Researcher: The target is a bacterial glutaredoxin, with this sequence: MNDELKTKLDSLISQSQVMLFIKGTPEMPQCGFSARAMEMLIDAGIYFESFDILSDEDVRQGLKEYKSWPTYPQLYVKGELMGGVDIMQEMLEEGEFDELKEKLS

The starting antibody Fv, numbered sequentially along each chain, is: VH: QVQLQQPGAELVRPGASVKLSCKASGYTFTYYSSNWFKQRPDQGLEWIGRINNGIERKHYNQKFKDKAILTVDRSSSTAYMQLSSLTSEDSAVYYCTRHEHGSTFDVIFEYWGQGTSVTVSS VL: DVVMTQTPLSLPVSLGDQASISCRSSQTSSNPFLKNNLHWYLQKPGQSPKLLIYKISNRASGVPDRFSGSGSGTDFTLKISRVEAEDLGVYFCSQYGNLQVTFGGGTKLEIK

Co-folded model of the target and the binder:
């Protein structure tokens, strides 16, 4: 991975306190798992920004390698990878999104 | 090819602890979660818990939360389970297995270690 | 906690017979992404479990088409259309829900 791509990935990861990498956009999700991930954040009242990995194949493949996570969606909080949709479901079931909302406010 | 290597047997004393290993090869270790199962002779499989190899997030069967500690060493692609305060009830075969994590809710165990037979004897 | 109940506990057969094994879950998930986490495994003596059927009805790689899975809600069935000697062993169903993995108690398929 070249330094230019690494710099771009770091910028995208830090674009918002809560950053979601998905297939599609919030207005037009292209995957049921991406839609589910957004739904969990919206229902929890958590502001997030997103990046459509279908729009940039270098980001799509590069982020999997850079952060060692094989799939999308990917959730980042304050630059730290939390996981994918399966981890987000676990966080929901354990009340962790409510805790996250309080920490962000 | 995917492999999960476990030692064949462990003989331990009552009250002691044992640390079981599961060395992975043939895949990207951090893309998976490691899961552990207990099987006593002529009995079914009990899920002990899982650890996500990448982010080290853990979940335990409540029955085992005071018995087992799950860890990983990502540099050696090895998952570990420590069992403490051993009694004869802990004598069993212990399996490690993996499931893919990320964008799916599927918890499917396609690849298993060969199991470690733990014998707790006085 | 979810409980998985298998019946029968023991299933004696002759080679060539049809076999049917039942698995019942104590609860089901209303989440459409979680409700299909029902899988079947075969464990032969001295071996690790091997995946047979995943997500209710999908055969794993290398599994013969004489194996089929079906069911919905809380009730699931594994069928073997013509039992062969290599099919003998203990069959388990499994589920994932409430952050937990649960296996059924097993069904031993054995010769009469």
């Amino acid at each position: 991975m070249n330094d230019e791509l690494k710099t771009k990935l770091d910028s995208l990861i830090s674009q918002s306190q809560v950053m979601l990498f998905i297939k599609g956009t919030p207005e037009m999700p292209q995957c049921g798992f991406s839609a589910r991930a957004m739904e969990m954040l919206i229902d929890a009242g958590i502001y997030f920004e997103s990046f459509d990995i279908l729009s940039d194949e270098d980001v799509r493949q590069g982020l999997k390698e850079y952060k060692s996570w094989p799939t999308y969606p990917q959730l980042y909080v304050k630059g730290e990878l939390m996981g994918g949709v399966d981890i987000m479901q676990e966080m929901l079931e354990e009340g962790e999104f409510d805790e996250l909302k309080e920490k962000l406010s | 090819q995917v492999q999960l290597q476990q030692p064949g047997a462990e003989l331990v004393r009552p009250g002691a602890s044992v640390k079981l290993s599961c060395k992975a090869s043939g895949y990207t270790f951090t893309y998976y979660s490691s899961n552990w199962f207990k099987q006593r002779p002529d009995q079914g499989l009990e899920w002990i818990g899982r650890i996500n190899n990448g982010i080290e997030r853990k979940h335990y069967n409540q029955k085992f939360k005071d018995k087992a500690i799950l860890t990983v060493d990502r540099s050696s692609s090895t998952a570990y389970m420590q069992l403490s305060s051993l009694t004869s009830e802990d004598s069993a075969v212990y399996y490690c297995t993996r499931h893919e994590h990320g964008s799916t809710f599927d918890v499917i165990f396609e690849y298993w270690g060969q199991g470690t037979s733990v014998t707790v004897s006085s | 906690d979810v409980v998985m109940t298998q019946t029968p506990l023991s299933l004696p057969v002759s080679l060539g017979d049809q076999a049917s094994i039942s698995c019942r879950s104590s609860q089901t998930s209303s989440n459409p992404f979680l409700k299909n986490n029902l899988h079947w495994y075969l464990q032969k003596p001295g071996q690790s479990p091997k995946l047979l059927i995943y997500k209710i009805s999908n055969r794993a790689s290398g599994v013969p088409d004489r194996f089929s899975g079906s069911g919905s809600g809380t009730d699931f069935t594994l069928k073997i259309s013509r039992v062969e000697a290599e099919d003998l062993g203990v069959y388990f169903c499994s589920q994932y829900g409430n952050l937990q993995v649960t296996f059924g108690g097993g069904t031993k398929l054995e010769i009469k």

Modeller: Every structure and binding outcome discussed here is computed, not measured.

Researcher: What happens with heavy I55S in CDR-H2 together with heavy F105T in CDR-H3?

Modeller: Predicted affinity is far lower. Heavy I55 lies against target W69 and I87, whereas serine only grazes I87. Heavy F105 covers target F33, V85, D86 and Q89, and threonine keeps just D86. Heavy Y31 also leaves target W69. Losing so much nonpolar contact probably explains the drop, though neither swap can be singled out.

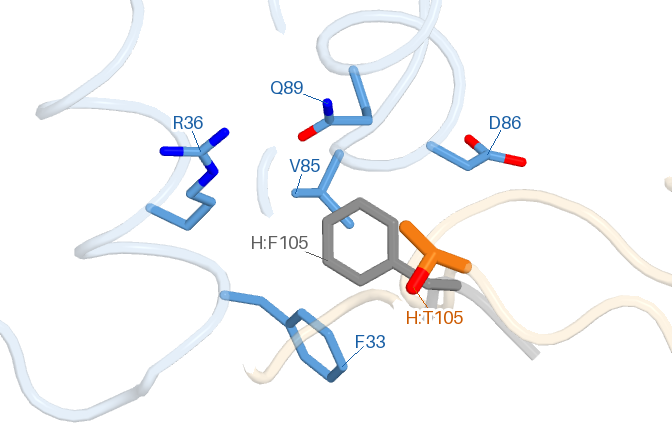
Heavy F105T beside target F33, V85, D86 and Q89, with the old side chain gray, the new one orange and target residues blue. The close-ups each come from a single predicted structure, whose polar contacts are dashed; some don't hold up in repeat predictions, and the text doesn't count them.

Researcher: And heavy S103A, in CDR-H3?

Modeller: Predicted affinity is essentially unchanged. The serine rests on target T71 and hydrogen-bonds to it through the backbone, while alanine sits against target F33 instead. One contact may offset the other. The parent sequence stays as it is.

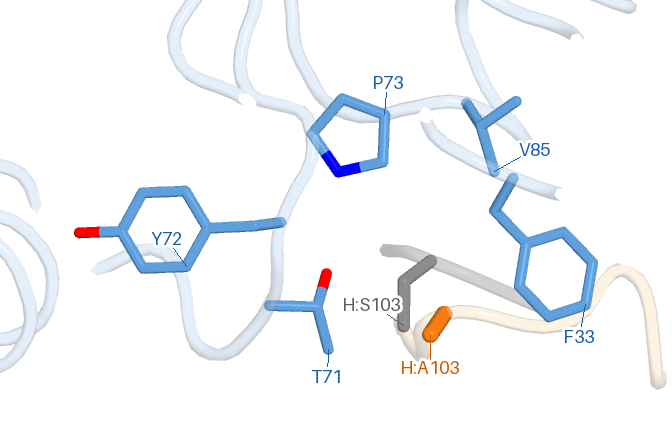
Heavy S103A with target F33 and T71.

Researcher: What about its neighbor, with heavy G102I?

Modeller: That swap is predicted to impair binding. The glycine backbone hydrogen-bonds to target D86, and isoleucine gives this up for contact with target T71. A branched side chain may keep the loop from approaching D86 as closely as glycine allows.

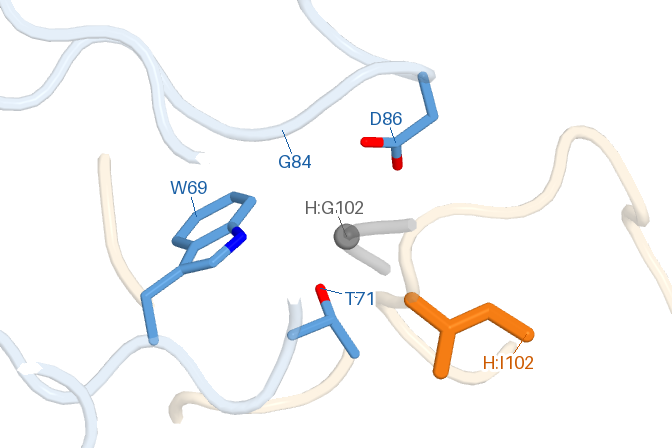
Heavy G102I with target T71 and D86.

Researcher: How does heavy N52W fare in CDR-H2?

Modeller: Predicted affinity is lower. The asparagine sits against target W69, but tryptophan meets target I87 instead. Heavy I55 gains target L81, yet heavy R57 loses its salt bridge to target E94, and heavy H59 loses both E90 and E94. The large ring seems to disturb the loop's hold on these helical glutamates.

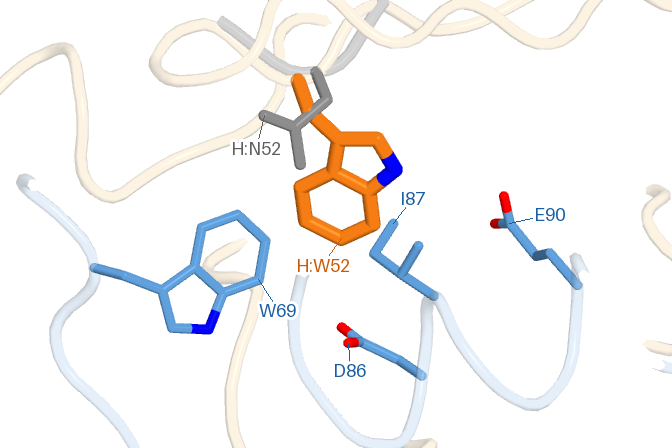
Heavy N52W with target W69, I87 and E90.

Researcher: Take heavy T30L with heavy Y31R, both in CDR-H1.

Modeller: The pair is predicted to impair binding. Leucine settles on target S68, which threonine only brushes, and heavy I55 reaches target L81. However, the tyrosine spans target S68, W69 and P70, and arginine retains only P70. A positive charge may suit this uncharged stretch of loop poorly, but the effects of the swaps cannot be separated.

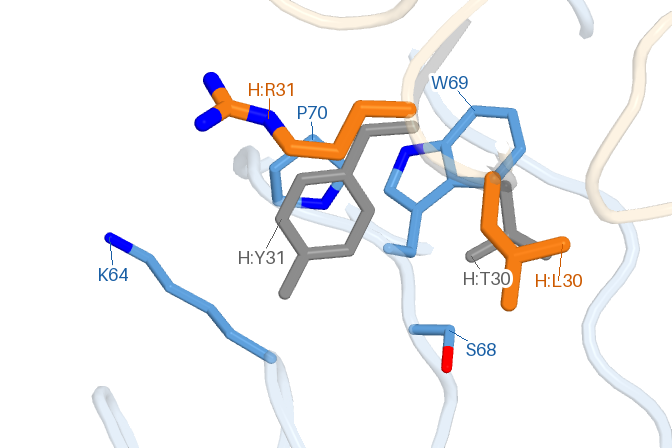
Heavy T30L and Y31R with target S68, W69 and P70.

Researcher: What does heavy G54V do in CDR-H2?

Modeller: It is predicted to improve binding. Glycine makes no lasting contact, while valine rests against target W69, and neighboring heavy I55 extends to target L81. Heavy Y31 lets go of target S68 and W69, and light F33 of target G32. A compact nonpolar group against the tryptophan ring plausibly outweighs those losses. Heavy G54V joins the parent sequence.

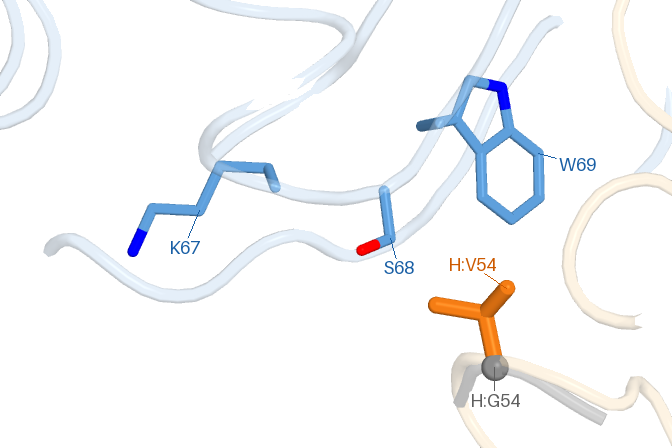
Heavy G54V with target S68 and W69.

Researcher: On that new parent sequence, what about heavy H101L in CDR-H3?

Modeller: Predicted affinity falls. Histidine and leucine both touch target W69, while heavy S103 stops resting on target T71 and heavy Y31 regains target S68. These small changes leave the cause unclear, though a flat ring may fit against the tryptophan better than a branched chain.

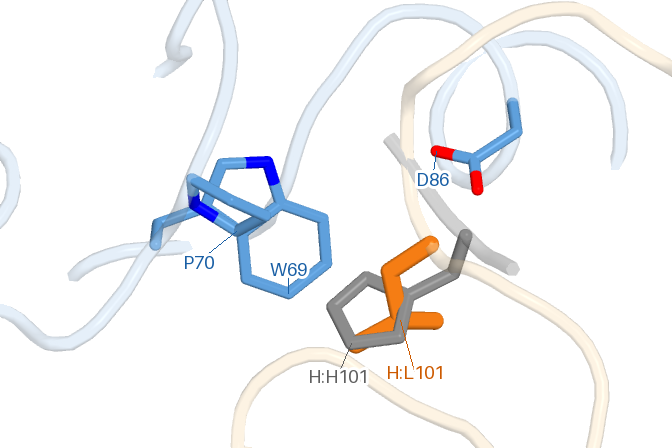
Heavy H101L with target W69 and P70.

Researcher: And heavy H59N, in CDR-H2?

Modeller: Predicted binding is about the same. The histidine leans on target E90 and hydrogen-bonds to E94, whereas asparagine scarcely reaches E90. Light L34 also loses target Q89. These contacts appear dispensable here, perhaps because heavy R50 and R57 still engage the glutamates. The parent sequence keeps its histidine.

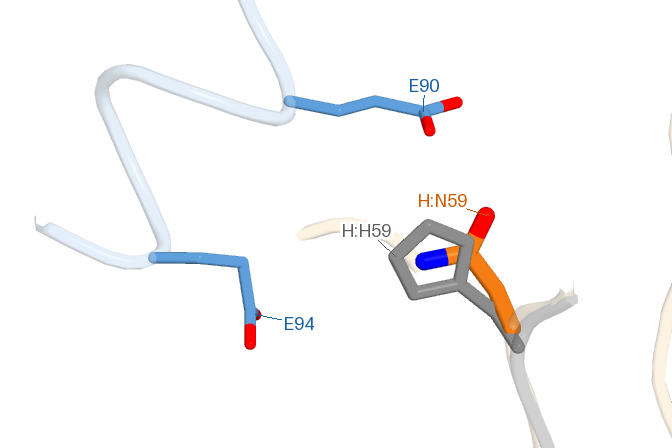
Heavy H59N with target E90 and E94.

Researcher: Suppose heavy S103L and heavy T104S come together in CDR-H3.

Modeller: There is no appreciable change in predicted affinity. Leucine stays on target T71 but lacks the serine's backbone hydrogen bond and its contact with target F33. Heavy position 104 only skims target F33 and D86 either way. Heavy G102 trades a backbone-to-backbone hydrogen bond with target D86 for a bond to T71, heavy I55 gains target M82, and light N31 loses its hydrogen bond to target Q89. The gains and losses seem to cancel, and neither swap is kept.

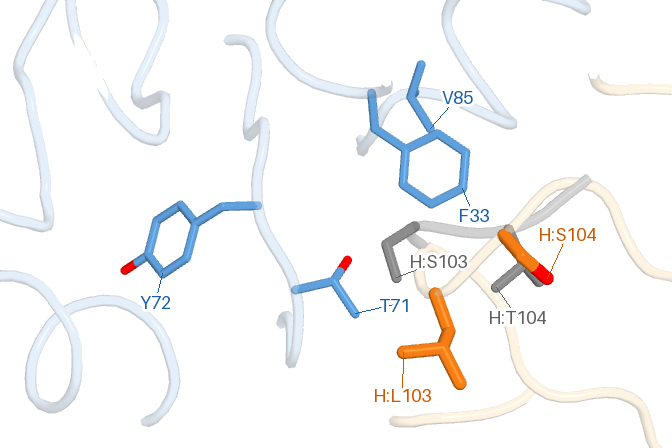
Heavy S103L and T104S with target F33 and T71.

Researcher: What follows from heavy R50Q in CDR-H2 plus heavy F105P?

Modeller: Together they are predicted to impair binding. Heavy R50 forms a salt bridge with target E90, which neutral glutamine hardly touches. Proline keeps only target D86 from the phenylalanine's patch, losing F33, V85 and Q89. Heavy H59 moves its hydrogen bond from target E94 to E90, and light L99 loses target E93. The missing charge, the missing ring or both could be responsible.

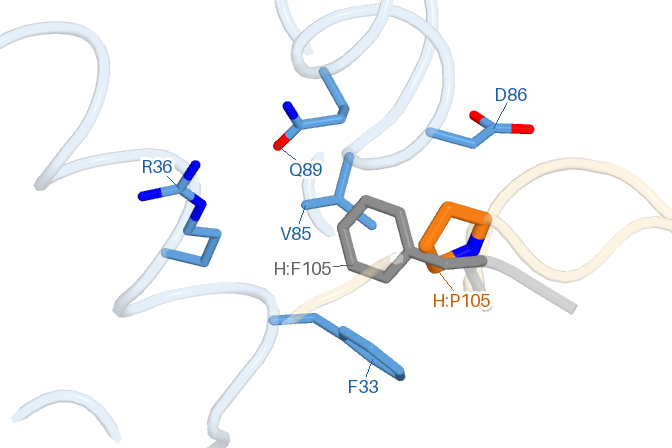
Heavy F105P with target F33, V85, D86 and Q89.

Researcher: Turning to CDR-L3, how does light Y96W do?

Modeller: It gives lower predicted affinity. The tyrosine only grazes target E90, and tryptophan has no stable target contact. Light L34 loses target Q89, while heavy Y31 picks up target S68 and light F33 picks up target G32. The direct contacts explain little, so the effect may be indirect.

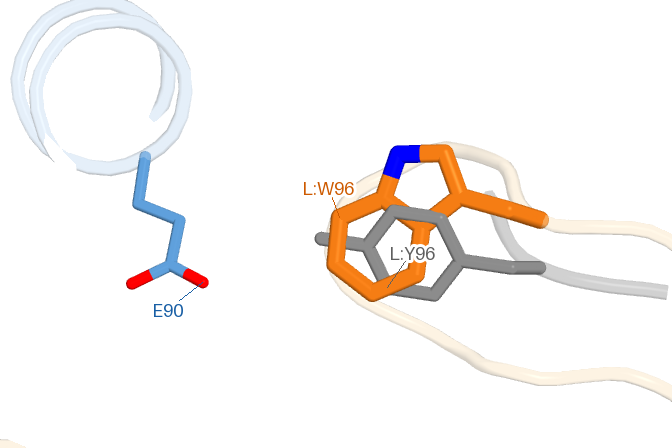
Light Y96W with target E90.

Researcher: And light Y96D combined with heavy T30E?

Modeller: This variant is predicted to impair binding. Glutamate makes fuller contact with target S68 than threonine does, and heavy Y31 touches S68 too. The aspartate lacks even the tyrosine's faint contact with target E90, and light L34 again leaves target Q89. Negative charge near an acidic helix could be unfavorable, but neither swap is isolated here.

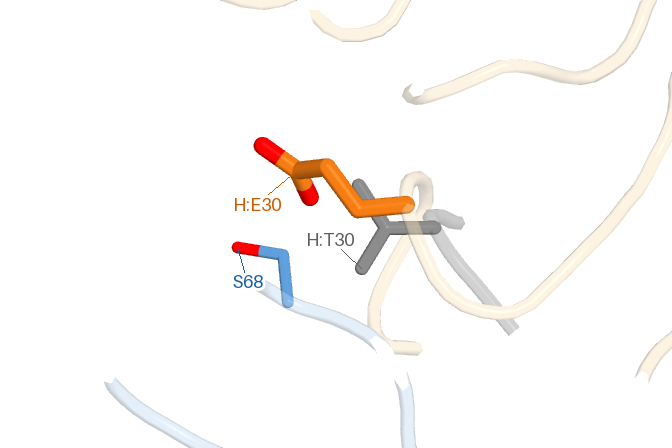
Heavy T30E with target S68.

Researcher: What about light Y96A alone?

Modeller: Predicted affinity is again lower. Alanine makes no lasting target contact. Light L34 loses target Q89, heavy S103 stops resting on target T71, and heavy H59 shifts its hydrogen bond from target E94 to E90. New contacts, heavy Y31 with target S68 and heavy T104 with target F33, apparently do not compensate. Since larger, smaller and charged replacements all accompany a decline, the tyrosine may help support the surrounding loops.

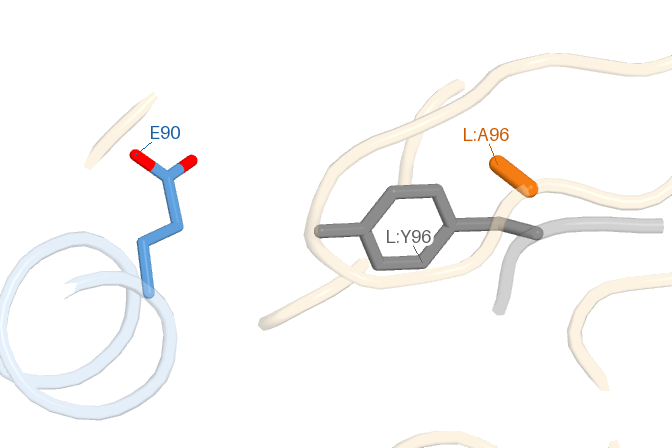
Light Y96A with target E90.

Researcher: Back in CDR-H3, what is the result of heavy H101Y?

Modeller: Predicted affinity holds about level. Tyrosine keeps the histidine's contact with target W69 and adds P70. Meanwhile heavy G102 loses its backbone-to-backbone hydrogen bond with target D86, and heavy S103 loses target F33 and its backbone bond to T71. Set beside the leucine variant, this suggests that an aromatic ring suits the position. The parent sequence is unchanged.

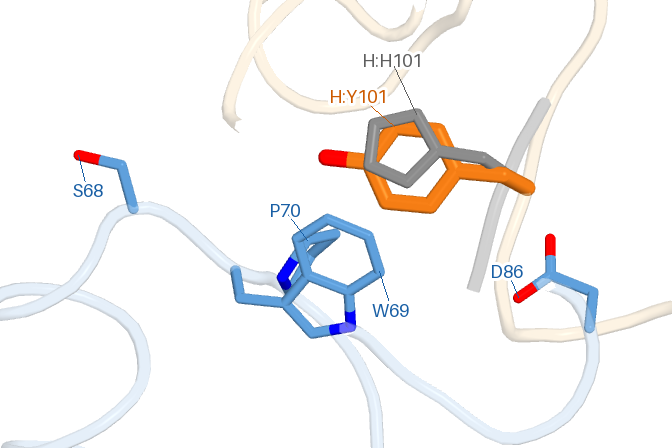
Heavy H101Y with target W69, P70 and D86.

Researcher: How do heavy R57N and heavy H59R work together in CDR-H2?

Modeller: They are predicted to impair binding. Heavy R57 lies on target I87 and forms salt bridges with E90, E94 and E96, while asparagine only brushes I87 and E90. The new arginine at heavy 59 pairs with target E90 and E96 but lacks the histidine's bond to E94. Light L34 also loses target Q89. The loop keeps its arginine count, so placement seems to matter as well as charge.

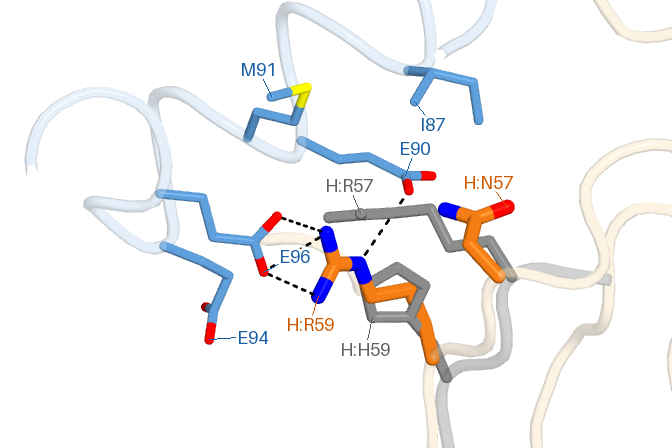
Heavy R57N and H59R with target I87, E90, E94 and E96.

Researcher: And heavy R50Y by itself?

Modeller: Predicted affinity drops. Tyrosine touches target E90 and hydrogen-bonds to it, but cannot form the arginine's salt bridge. Heavy R57 also loses its salt bridge to target E94, and heavy H59 loses E90 and E94, although heavy Y31 gains target S68. As with the glutamine variant, the likely lesson is that E90 is best met by a positive charge here.

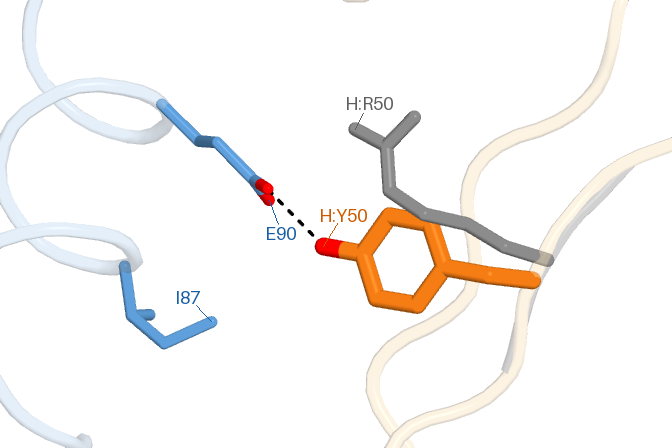
Heavy R50Y with target I87 and E90.

Researcher: What happens with heavy Y31A in CDR-H1 and light P32G in CDR-L1?

Modeller: Predicted affinity is higher. The tyrosine rests on target P70, which alanine barely reaches, and neither proline nor glycine at light 32 holds a target contact. Heavy I55 gains target M82, while light F33 loses target F33. These contacts do not readily explain the gain. Less bulk and a more flexible light loop might let the antibody seat differently, but neither swap can be credited alone. Both enter the parent sequence.

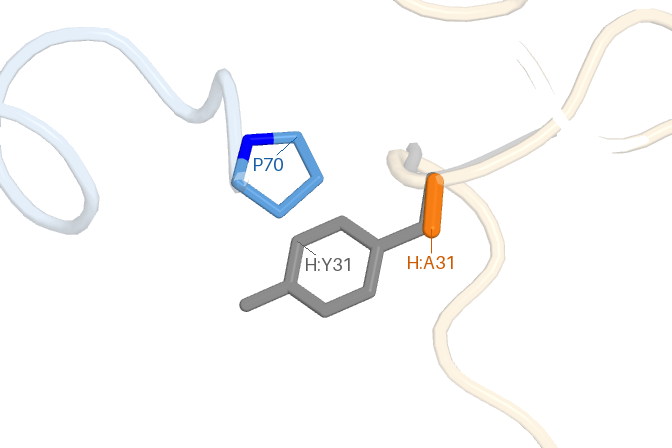
Heavy Y31A with target P70.

Researcher: And heavy I55F with light L99M, in CDR-L3?

Modeller: This pair is predicted to impair binding severely. Phenylalanine keeps the isoleucine's contacts with target W69, L81, M82 and I87 and adds G83. Methionine touches target E90, E93 and E94, just as leucine does. Heavy T104 gains target F33, and light F33 gains target G32 and F33. However, heavy T30 and V54 lose target S68, and heavy N52 loses target W69. The ring may push its neighbors off that target loop, though the methionine could contribute and the contacts hardly account for so large a fall.

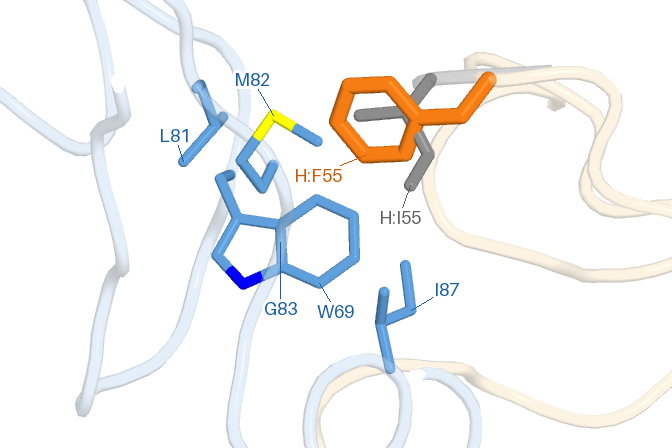
Heavy I55F with target W69, L81, M82, G83 and I87.

Researcher: Which design comes out best overall?

Modeller: The one carrying heavy G54V, heavy Y31A and light P32G. Its predicted affinity is far higher than that of the starting antibody, and its interface is modelled with confidence. Its sequence is: VH: QVQLQQPGAELVRPGASVKLSCKASGYTFTAYSSNWFKQRPDQGLEWIGRINNVIERKHYNQKFKDKAILTVDRSSSTAYMQLSSLTSEDSAVYYCTRHEHGSTFDVIFEYWGQGTSVTVSS VL: DVVMTQTPLSLPVSLGDQASISCRSSQTSSNGFLKNNLHWYLQKPGQSPKLLIYKISNRASGVPDRFSGSGSGTDFTLKISRVEAEDLGVYFCSQYGNLQVTFGGGTKLEIK

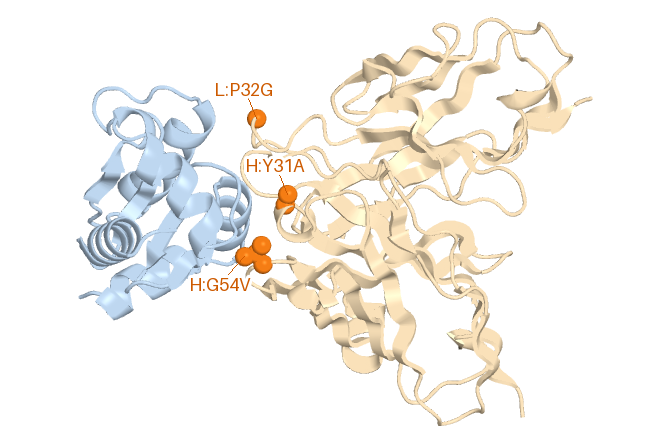
The final complex, with the target pale blue, the antibody pale orange and side chains that differ from the start as orange spheres.

Researcher: So what does this target want from a binder?

Modeller: The predictions favor close nonpolar contact around target W69 and the nearby L81, M82 and I87. That means valine at heavy 54, isoleucine at heavy 55, a small asparagine at heavy 52 and a ring at heavy 101. They also favor phenylalanine at heavy 105, over target F33, V85, D86 and Q89, although the evidence for heavy 55 and 105 comes only from paired swaps.

The acidic helix bearing target E90, E94 and E96 is best matched by arginines at heavy 50 and 57, with light L99 lying alongside. Glycine is favored at heavy 102, next to target D86, and tyrosine at light 96 despite its faint contact. Heavy 59, 103 and 104 look more tolerant, and alanine at heavy 31 is favored in combination with glycine at light 32.

The predictions argue against removing or relocating those arginines, shrinking the main nonpolar side chains, or adding bulk at heavy 52, 102 and possibly 55. A new contact seems of little use when it displaces the neighbors that already hold the target.